# Substitutions in a nanobody designed against BamE

The target is outer membrane protein assembly factor BamE from Cytophagales.

Target sequence: MKIIKNSFWVVALFLSLIGCTSAPDRIGDLDLKKWRSDRGGCEGIRKNQLADFKKIESQLLNKHIDEVGQLLGRPDIHQLGGRDQKFYVYFFEKGTHCTDITKKSEGQKVILRFNAIGYLAEVTHQTKPL

Starting nanobody, numbered sequentially along its chain: QVQLQESGGGLVQPGGSLRLSCAASGRTFSDYTMGWFRQAPGKGREFVASISWIFDSEDYTDSVKGRFTISRDNAKNTMYLQMNNLKPEDTATYYCARSRHTYLTDKEEDYDHWGQGTQVTVSS

Modelled complex:
């Protein structure tokens, strides 16, 4: 009985860990594992994913910020705005932000604006300093 | 409603300096991106500079980089354009404007509130 109880706890823990480790590998043609591995676009991988990102970005509209973060990984910049808005920024292209995080970067990027209740309302691509 | 009023324009010799101010009344600048545009006689209105409070960043058109500096003082609801080393081609009516966005933009259509303008004339 004690051994069975200990084995049950180990199995339960193992099943919980399996369930918690599954992040989606793909949205359409966008390889999310490669995407998440290239923090800040600094390894040159995200640069090659821009077209694939643009094909699926409309599917991200109206998703909750927690779901978008699960899909795309930790944002390169997380900014709070007025009226409880939040912004996630992902760089596609390396720039000054890769060697000095305090420097504004003109690297190609996408800005995701989440509305006051946490849903993605706008996707904006630009190269202006950020 | 936000009302914007520019001041600080005038006549100046080439190489001189001016500081423009843009005062807001009503609701504050808050998080909105602010910008300066200019219009020479017989020409369209062109982008000069913009400033994002949220992202703590600034942008300038190429012809003014290194000579013009945009800044803001949120406590006074005032934005500034410091213009140094002025040239005859800087002669224009200067407008301040507020964008509906919080990120930088140089697109005139992204700005939904405009001041009435202040004249800057650079002449010998």
């Amino acid at each position: 009985m004690k051994i069975i109880k200990n084995s049950f706890w180990v199995v339960a823990l193992f099943l919980s860990l399996i369930g918690c480790t599954s992040a989606p590998d793909r949205i359409g043609d966008l390889d999310l594992k490669k995407w998440r591995s290239d923090r800040g676009g600094c390894e040159g991988i995200r640069k090659n994913q821009l077209a694939d990102f643009k094909k699926i970005e409309s599917q991200l509209l109206n998703k909750h910020i927690d779901e978008v973060g699960q899909l795309l990984g930790r944002p390169d910049i997380h900014q709070l705005g007025g009226r409880d808005q939040k912004f996630y920024v992902y760089f596609f292209e390396k720039g000054t932000h890769c060697t000095d995080i305090t420097k504004k970067s003109e690297g190609q990027k996408v800005i995701l604006r989440f509305n006051a209740i946490g849903y993605l309302a706008e996707v904006t691509h630009q190269t202006k300093p950020l | 409603q936000v009302q914007l009023q520019e001041s600080g324009g005038g006549l100046v010799q080439p190489g001189g300096s001016l500081r423009l101010s843009c005062a807001a009344s009503g609701r504050t600048f808050s998080d909105y991106t602010m910008g300066w545009f200019r219009q020479a006689p017989g020409k369209g209105r062109e982008f000069v500079a913009s400033i994002s409070w949220i992202f703590d960043s600034e942008d300038y058109t190429d012809s003014v980089k290194g000579r013009f500096t945009i800044s803001r003082d949120n406590a006074k609801n005032t934005m500034y354009l410091q213009m140094n080393n002025l040239k005859p081609e800087d002669t224009a009516t200067y407008y301040c404007a507020r964008s509906r966005h919080t990120y930088l933009t140089d697109k005139e259509e992204d700005y939904d509130h405009w001041g009435q303008g202040t004249q800057v004339t650079v002449s010998s």

All structures and binding effects here are computed, not measured.

1. The starting nanobody is our first parent. Its Asp31 hydrogen-bonds to the backbone of BamE's Gly82, and its Thr102 rests against BamE's Phe87. Does D31Y+T102D leave binding increased, decreased or unchanged? Prediction: Sharply decreased. No reliable bound structure emerges. A charge beside a nonpolar ring may be costly, but either substitution could be responsible.

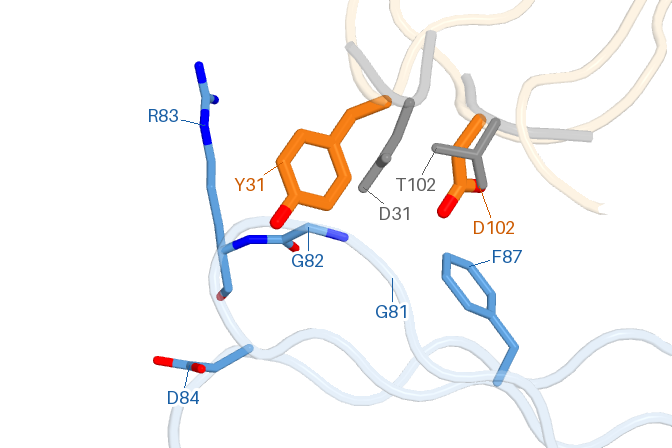
D31Y+T102D laid onto the parent's pose near BamE's Gly82, Arg83 and Phe87, with old side chains gray, new ones orange and target residues blue. The close-ups each come from a single predicted structure, whose polar contacts are dashed; the discussion ignores those that don't recur across predictions.

2. The binder's Tyr103 contacts BamE's Ile111 and hydrogen-bonds to its Glu122 and Thr124, while binder Thr105 grazes target Lys128. Where does Y103F+T105L stand relative to the parent? Prediction: Far behind. Its placement on BamE is uncertain. Phenylalanine lacks tyrosine's hydrogen-bonding hydroxyl, a plausible cause, though Leu105 may contribute.

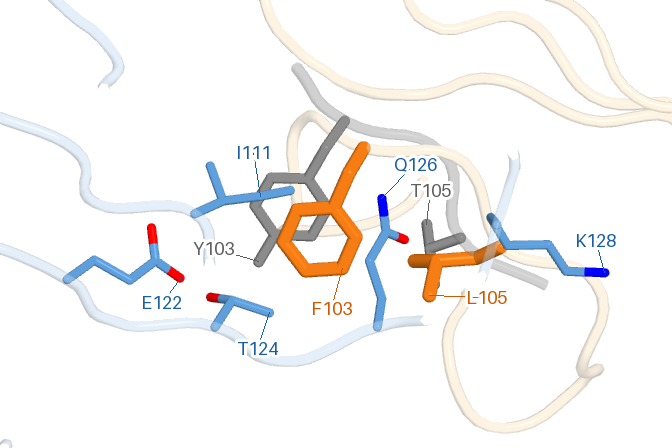
Y103F+T105L with BamE's Ile111, Glu122, Thr124 and Lys128.

3. The binder's Phe55 nestles among BamE's Gln79, Phe87 and Leu130, and binder His101 just reaches target Glu122. What would you anticipate from F55D+H101Y? Prediction: A steep decline. The mutant has no well-defined binding position. A small, charged aspartate probably suits this largely nonpolar patch poorly, although its effect is not isolated.

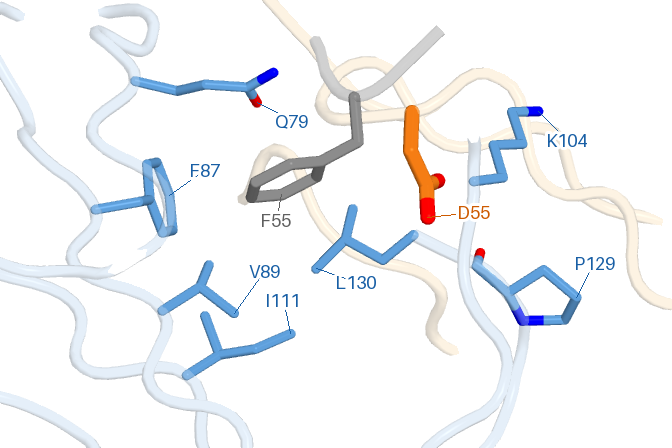
F55D with BamE's Gln79, Phe87, Val89 and Leu130.

4. Imagine D31E+T105V, which changes the binder's partner for target Gly82 and its light contact with target Lys128. How would affinity compare? Prediction: Higher, making this the new parent. Glu31 lies against BamE's Gly82 and forms a salt bridge with its Arg83, while Val105 stays peripheral. Elsewhere, binder Ile54 gains contacts with target Gln79 and Gly81, and binder Asp59 with target Pro129. Glutamate's longer reach may help, but so may the valine or these wider adjustments.

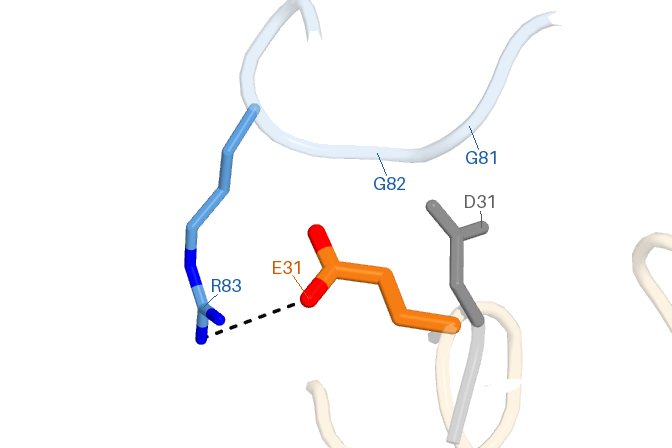
D31E with BamE's Gly81, Gly82 and Arg83.

5. The binder's Phe29 makes no lasting contact with BamE, while its Thr102 leans on target Phe87. Does F29S+T102V increase binding, decrease it or leave it alone? Prediction: Binding increases, and both substitutions are kept. Ser29 also stays off the target, and Val102 meets the same ring. Trading a hydroxyl for a methyl may suit that neighbor, or serine may alter its own loop, but the contacts do not explain the gain.

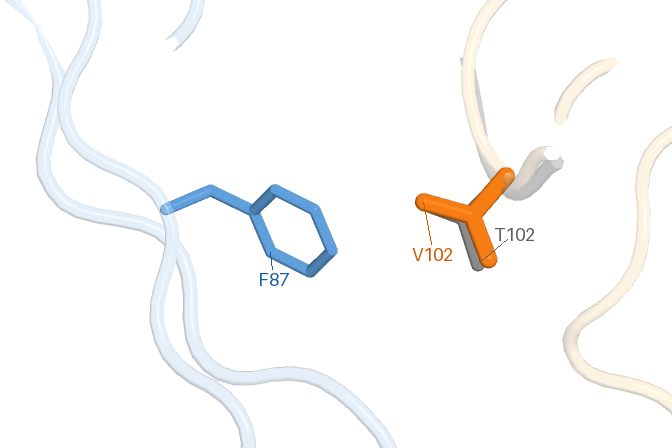
T102V beside BamE's Phe87.

6. The binder's Phe55 and Tyr103 lie on BamE's strands, while its Leu104 sits against target Lys128 and Pro129 and makes a backbone hydrogen bond to target Gln126. Where does F55L+Y103K+L104I stand? Prediction: Far behind the parent. No convincing complex forms in the model. Losing two rings and changing the leucine's branching probably disrupts packing, though the effects cannot be separated.

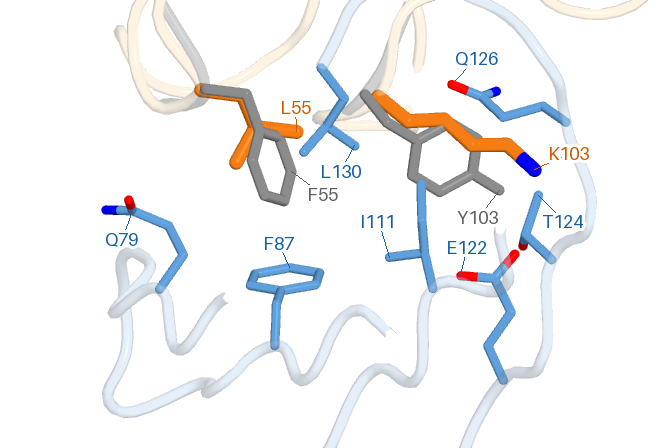
F55L+Y103K laid onto the parent's pose near BamE's Phe87, Ile111, Glu122 and Thr124.

7. Binder Glu31 pairs with target Arg83, and binder Leu104 touches target Lys128 and Pro129. If you tried E31D+L104M, what would you expect? Prediction: A decline. Met104 preserves leucine's contacts. Asp31 keeps a hydrogen bond to BamE's Gly82 but loses the packing there and the salt bridge. Either the shorter acid or the more flexible methionine could account for the drop.

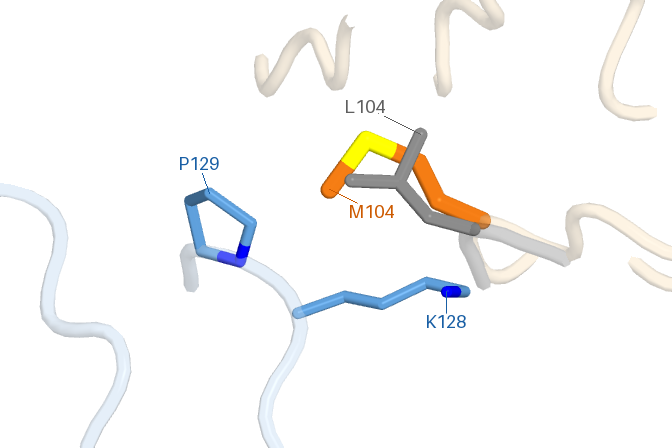
L104M with BamE's Lys128 and Pro129.

8. The binder's Ile54 touches target Gln79, next to where its Phe55 meets target Phe87 and Leu130. Picture I54P+F55M: how does its affinity compare? Prediction: Much lower than the parent's. The bound arrangement is unresolved. Proline may distort the CDR2 loop, and methionine may be a poor replacement for a flat ring.

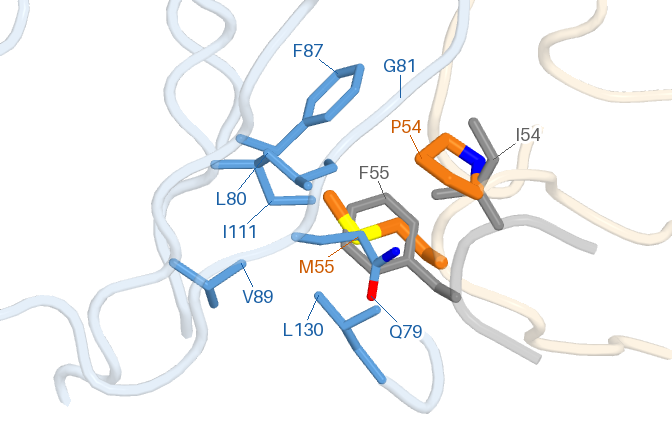
I54P+F55M with BamE's Gln79, Phe87 and Leu130.

9. In the binder's CDR3 loop, Val102 contacts target Phe87, and Leu104 contacts target Lys128 and Pro129. Is binding increased, decreased or unchanged by V102Y+L104N? Prediction: Greatly decreased. The mutant cannot be placed reliably. Tyrosine could be too bulky here, or polar asparagine could give up leucine's nonpolar packing.

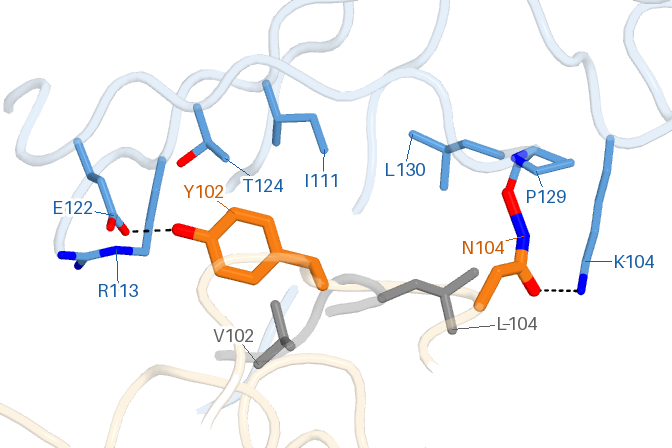
V102Y+L104N with BamE's Ile111, Glu122, Pro129 and Leu130.

10. Binder Phe55 faces target Phe87 and Leu130, and binder Tyr103 hydrogen-bonds to target Glu122 and Thr124. Where does F55Y+Y103F, which keeps both rings, fall relative to the parent? Prediction: Far behind. There is no dependable model of the complex. Aromatic character alone seems insufficient: the added hydroxyl may be unwelcome, the removed one may be needed, or both.

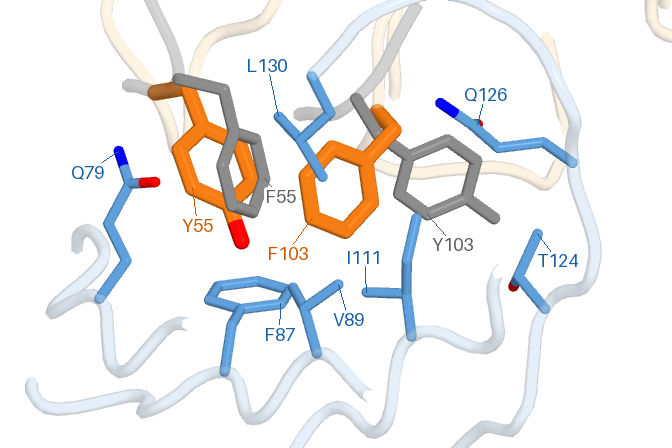
F55Y+Y103F with BamE's Phe87, Ile111, Thr124 and Leu130.

11. Binder Glu31 engages target Gly82 and Arg83, and binder Val102 meets target Phe87. The binder's Ser57 touches BamE's Lys104 and hydrogen-bonds to its Pro129 backbone. What do you anticipate from E31N+S57T+V102G? Prediction: An improvement, giving a new parent. Thr57 keeps serine's interactions and adds packing against target Pro129, plausibly through its extra methyl. Asn31 has no persistent contact, and Gly102 only skims target Phe87. No single substitution can take the credit, but the salt bridge at 31 and the side chain at 102 appear dispensable.

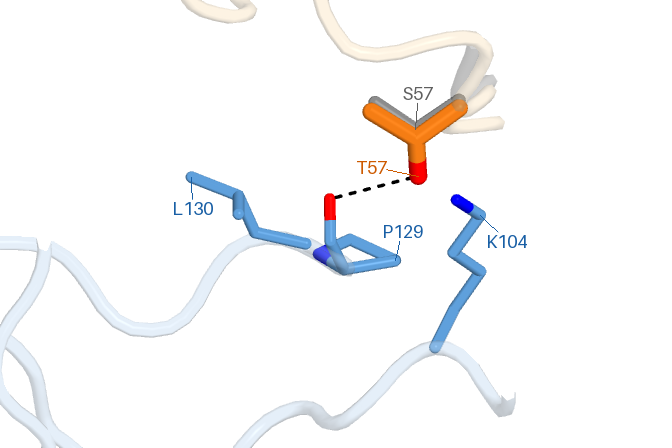
S57T with BamE's Lys104, Pro129 and Leu130.

12. Binder Phe55 now also reaches target Val89, binder Tyr103 retains its hydrogen bonds, and binder Arg100 has no regular partner on BamE. Imagine F55N+R100W+Y103L: how would affinity compare? Prediction: Far lower. The model finds no clear binding mode. Removing both interface rings is a likely cause, though the bulky tryptophan might also disturb CDR3.

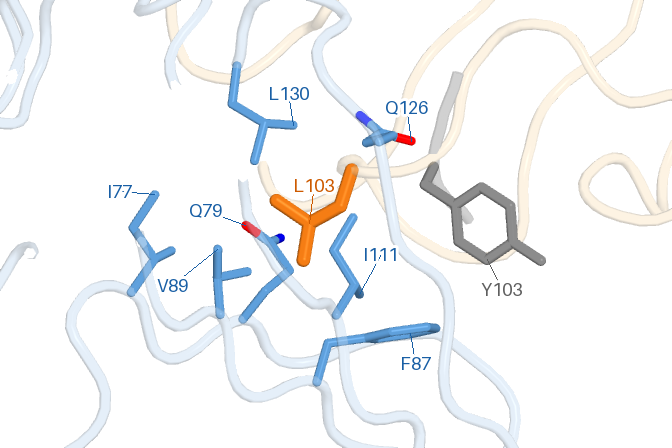
Y103L with BamE's Phe87, Val89, Ile111 and Gln126.

13. The binder's Phe55 also hydrogen-bonds through its backbone to target Lys104, while its Tyr103 fits against target Ile111, Glu122 and Thr124. Does F55P+Y103W raise, lower or preserve binding? Prediction: It lowers binding steeply. With no trustworthy structure, the reasons are tentative. Proline removes an aromatic surface and constrains the backbone, while tryptophan is larger than tyrosine and lacks its hydroxyl.

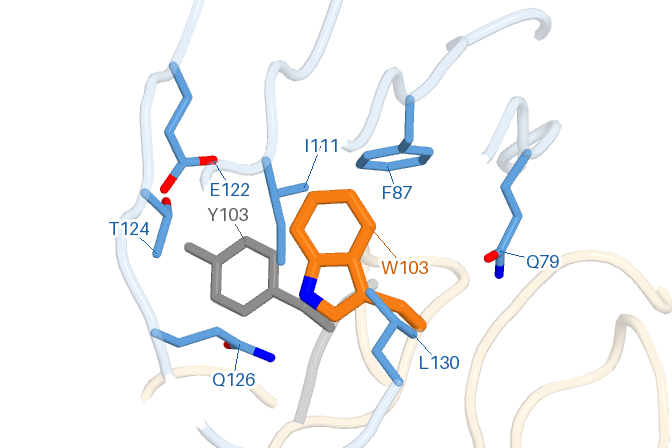
Y103W with BamE's Ile111, Glu122 and Thr124.

14. The binder's Thr57 and Leu104 both press against target Pro129. Where does T57S+L104F stand against the parent? Prediction: Far behind. Ser57 keeps its hydrogen bond but loses its packing against that proline. Phe104 touches BamE's Lys128 and Leu130, giving up the Pro129 contact and the backbone hydrogen bond to target Gln126. The larger ring may displace CDR3, and the missing methyl may add to the cost.

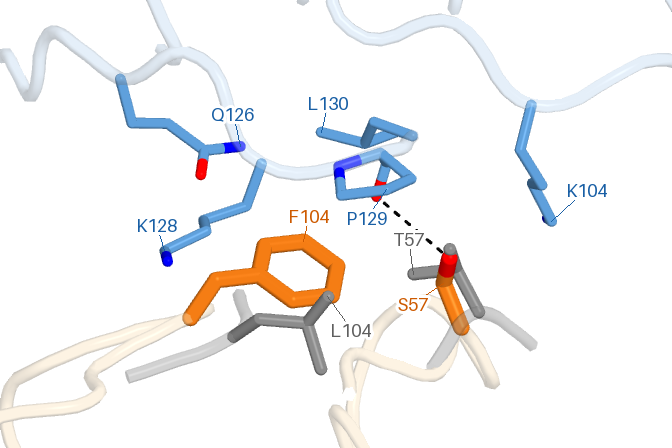
T57S+L104F with BamE's Lys104, Gln126, Lys128, Pro129 and Leu130.

15. Binder Leu104 covers target Lys128 and Pro129, whereas binder Val105 only brushes that lysine. If a mutant differs only by L104A+V105A, how does its affinity compare? Prediction: Much lower than the parent's. Its position on BamE is undetermined. Alanine is probably too short to replace leucine's packing, although trimming the valine may matter too.

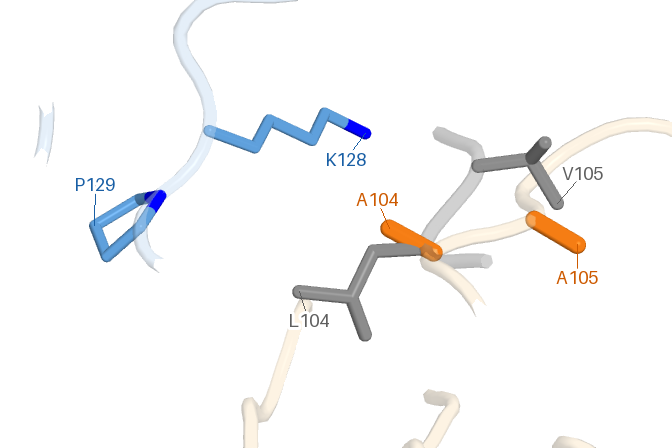
L104A+V105A with BamE's Lys128 and Pro129.

The best design is mutant 11, which carries F29S+D31N+S57T+T102G+T105V relative to the start. It is predicted to bind far better than the starting nanobody, with a confidently modelled interface.

Final sequence: QVQLQESGGGLVQPGGSLRLSCAASGRTSSNYTMGWFRQAPGKGREFVASISWIFDTEDYTDSVKGRFTISRDNAKNTMYLQMNNLKPEDTATYYCARSRHGYLVDKEEDYDHWGQGTQVTVSS

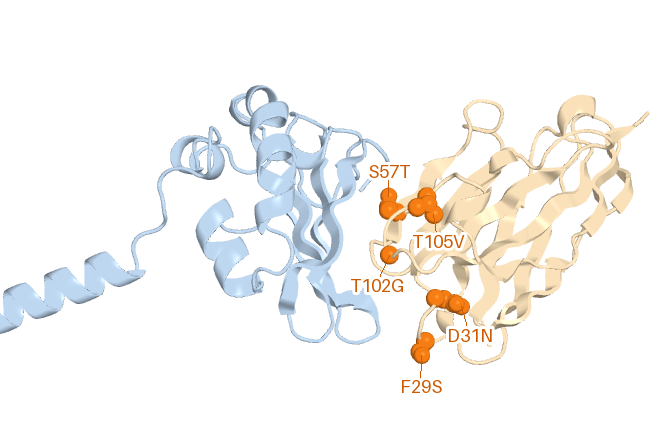
The final complex, with BamE pale blue, the nanobody pale orange and side chains that differ from the start as orange spheres.

The predictions favor an interface carried by CDR2 and CDR3. They favor phenylalanine at binder position 55 against BamE's Gln79, Phe87, Val89 and Leu130, tyrosine at 103 to hydrogen-bond with BamE's Glu122 and Thr124, and leucine at 104 against BamE's Lys128 and Pro129. Every mutant that alters one of these three fares worse, although each carries more than one substitution.

Around that core, the favored binder has Ile54 for nonpolar packing, Thr57 to both touch and hydrogen-bond with target Pro129, and a backbone hydrogen bond from Asp56 to target Lys104. Its acidic Asp59 and Asp106 pair with target Lys128. Binder positions 29, 31, 102 and 105 allow some change, with small, uncharged residues at 102 in all the improved mutants. The predictions argue against replacing the two central rings, even with similar ones, and against making position 104 tiny, polar or aromatic.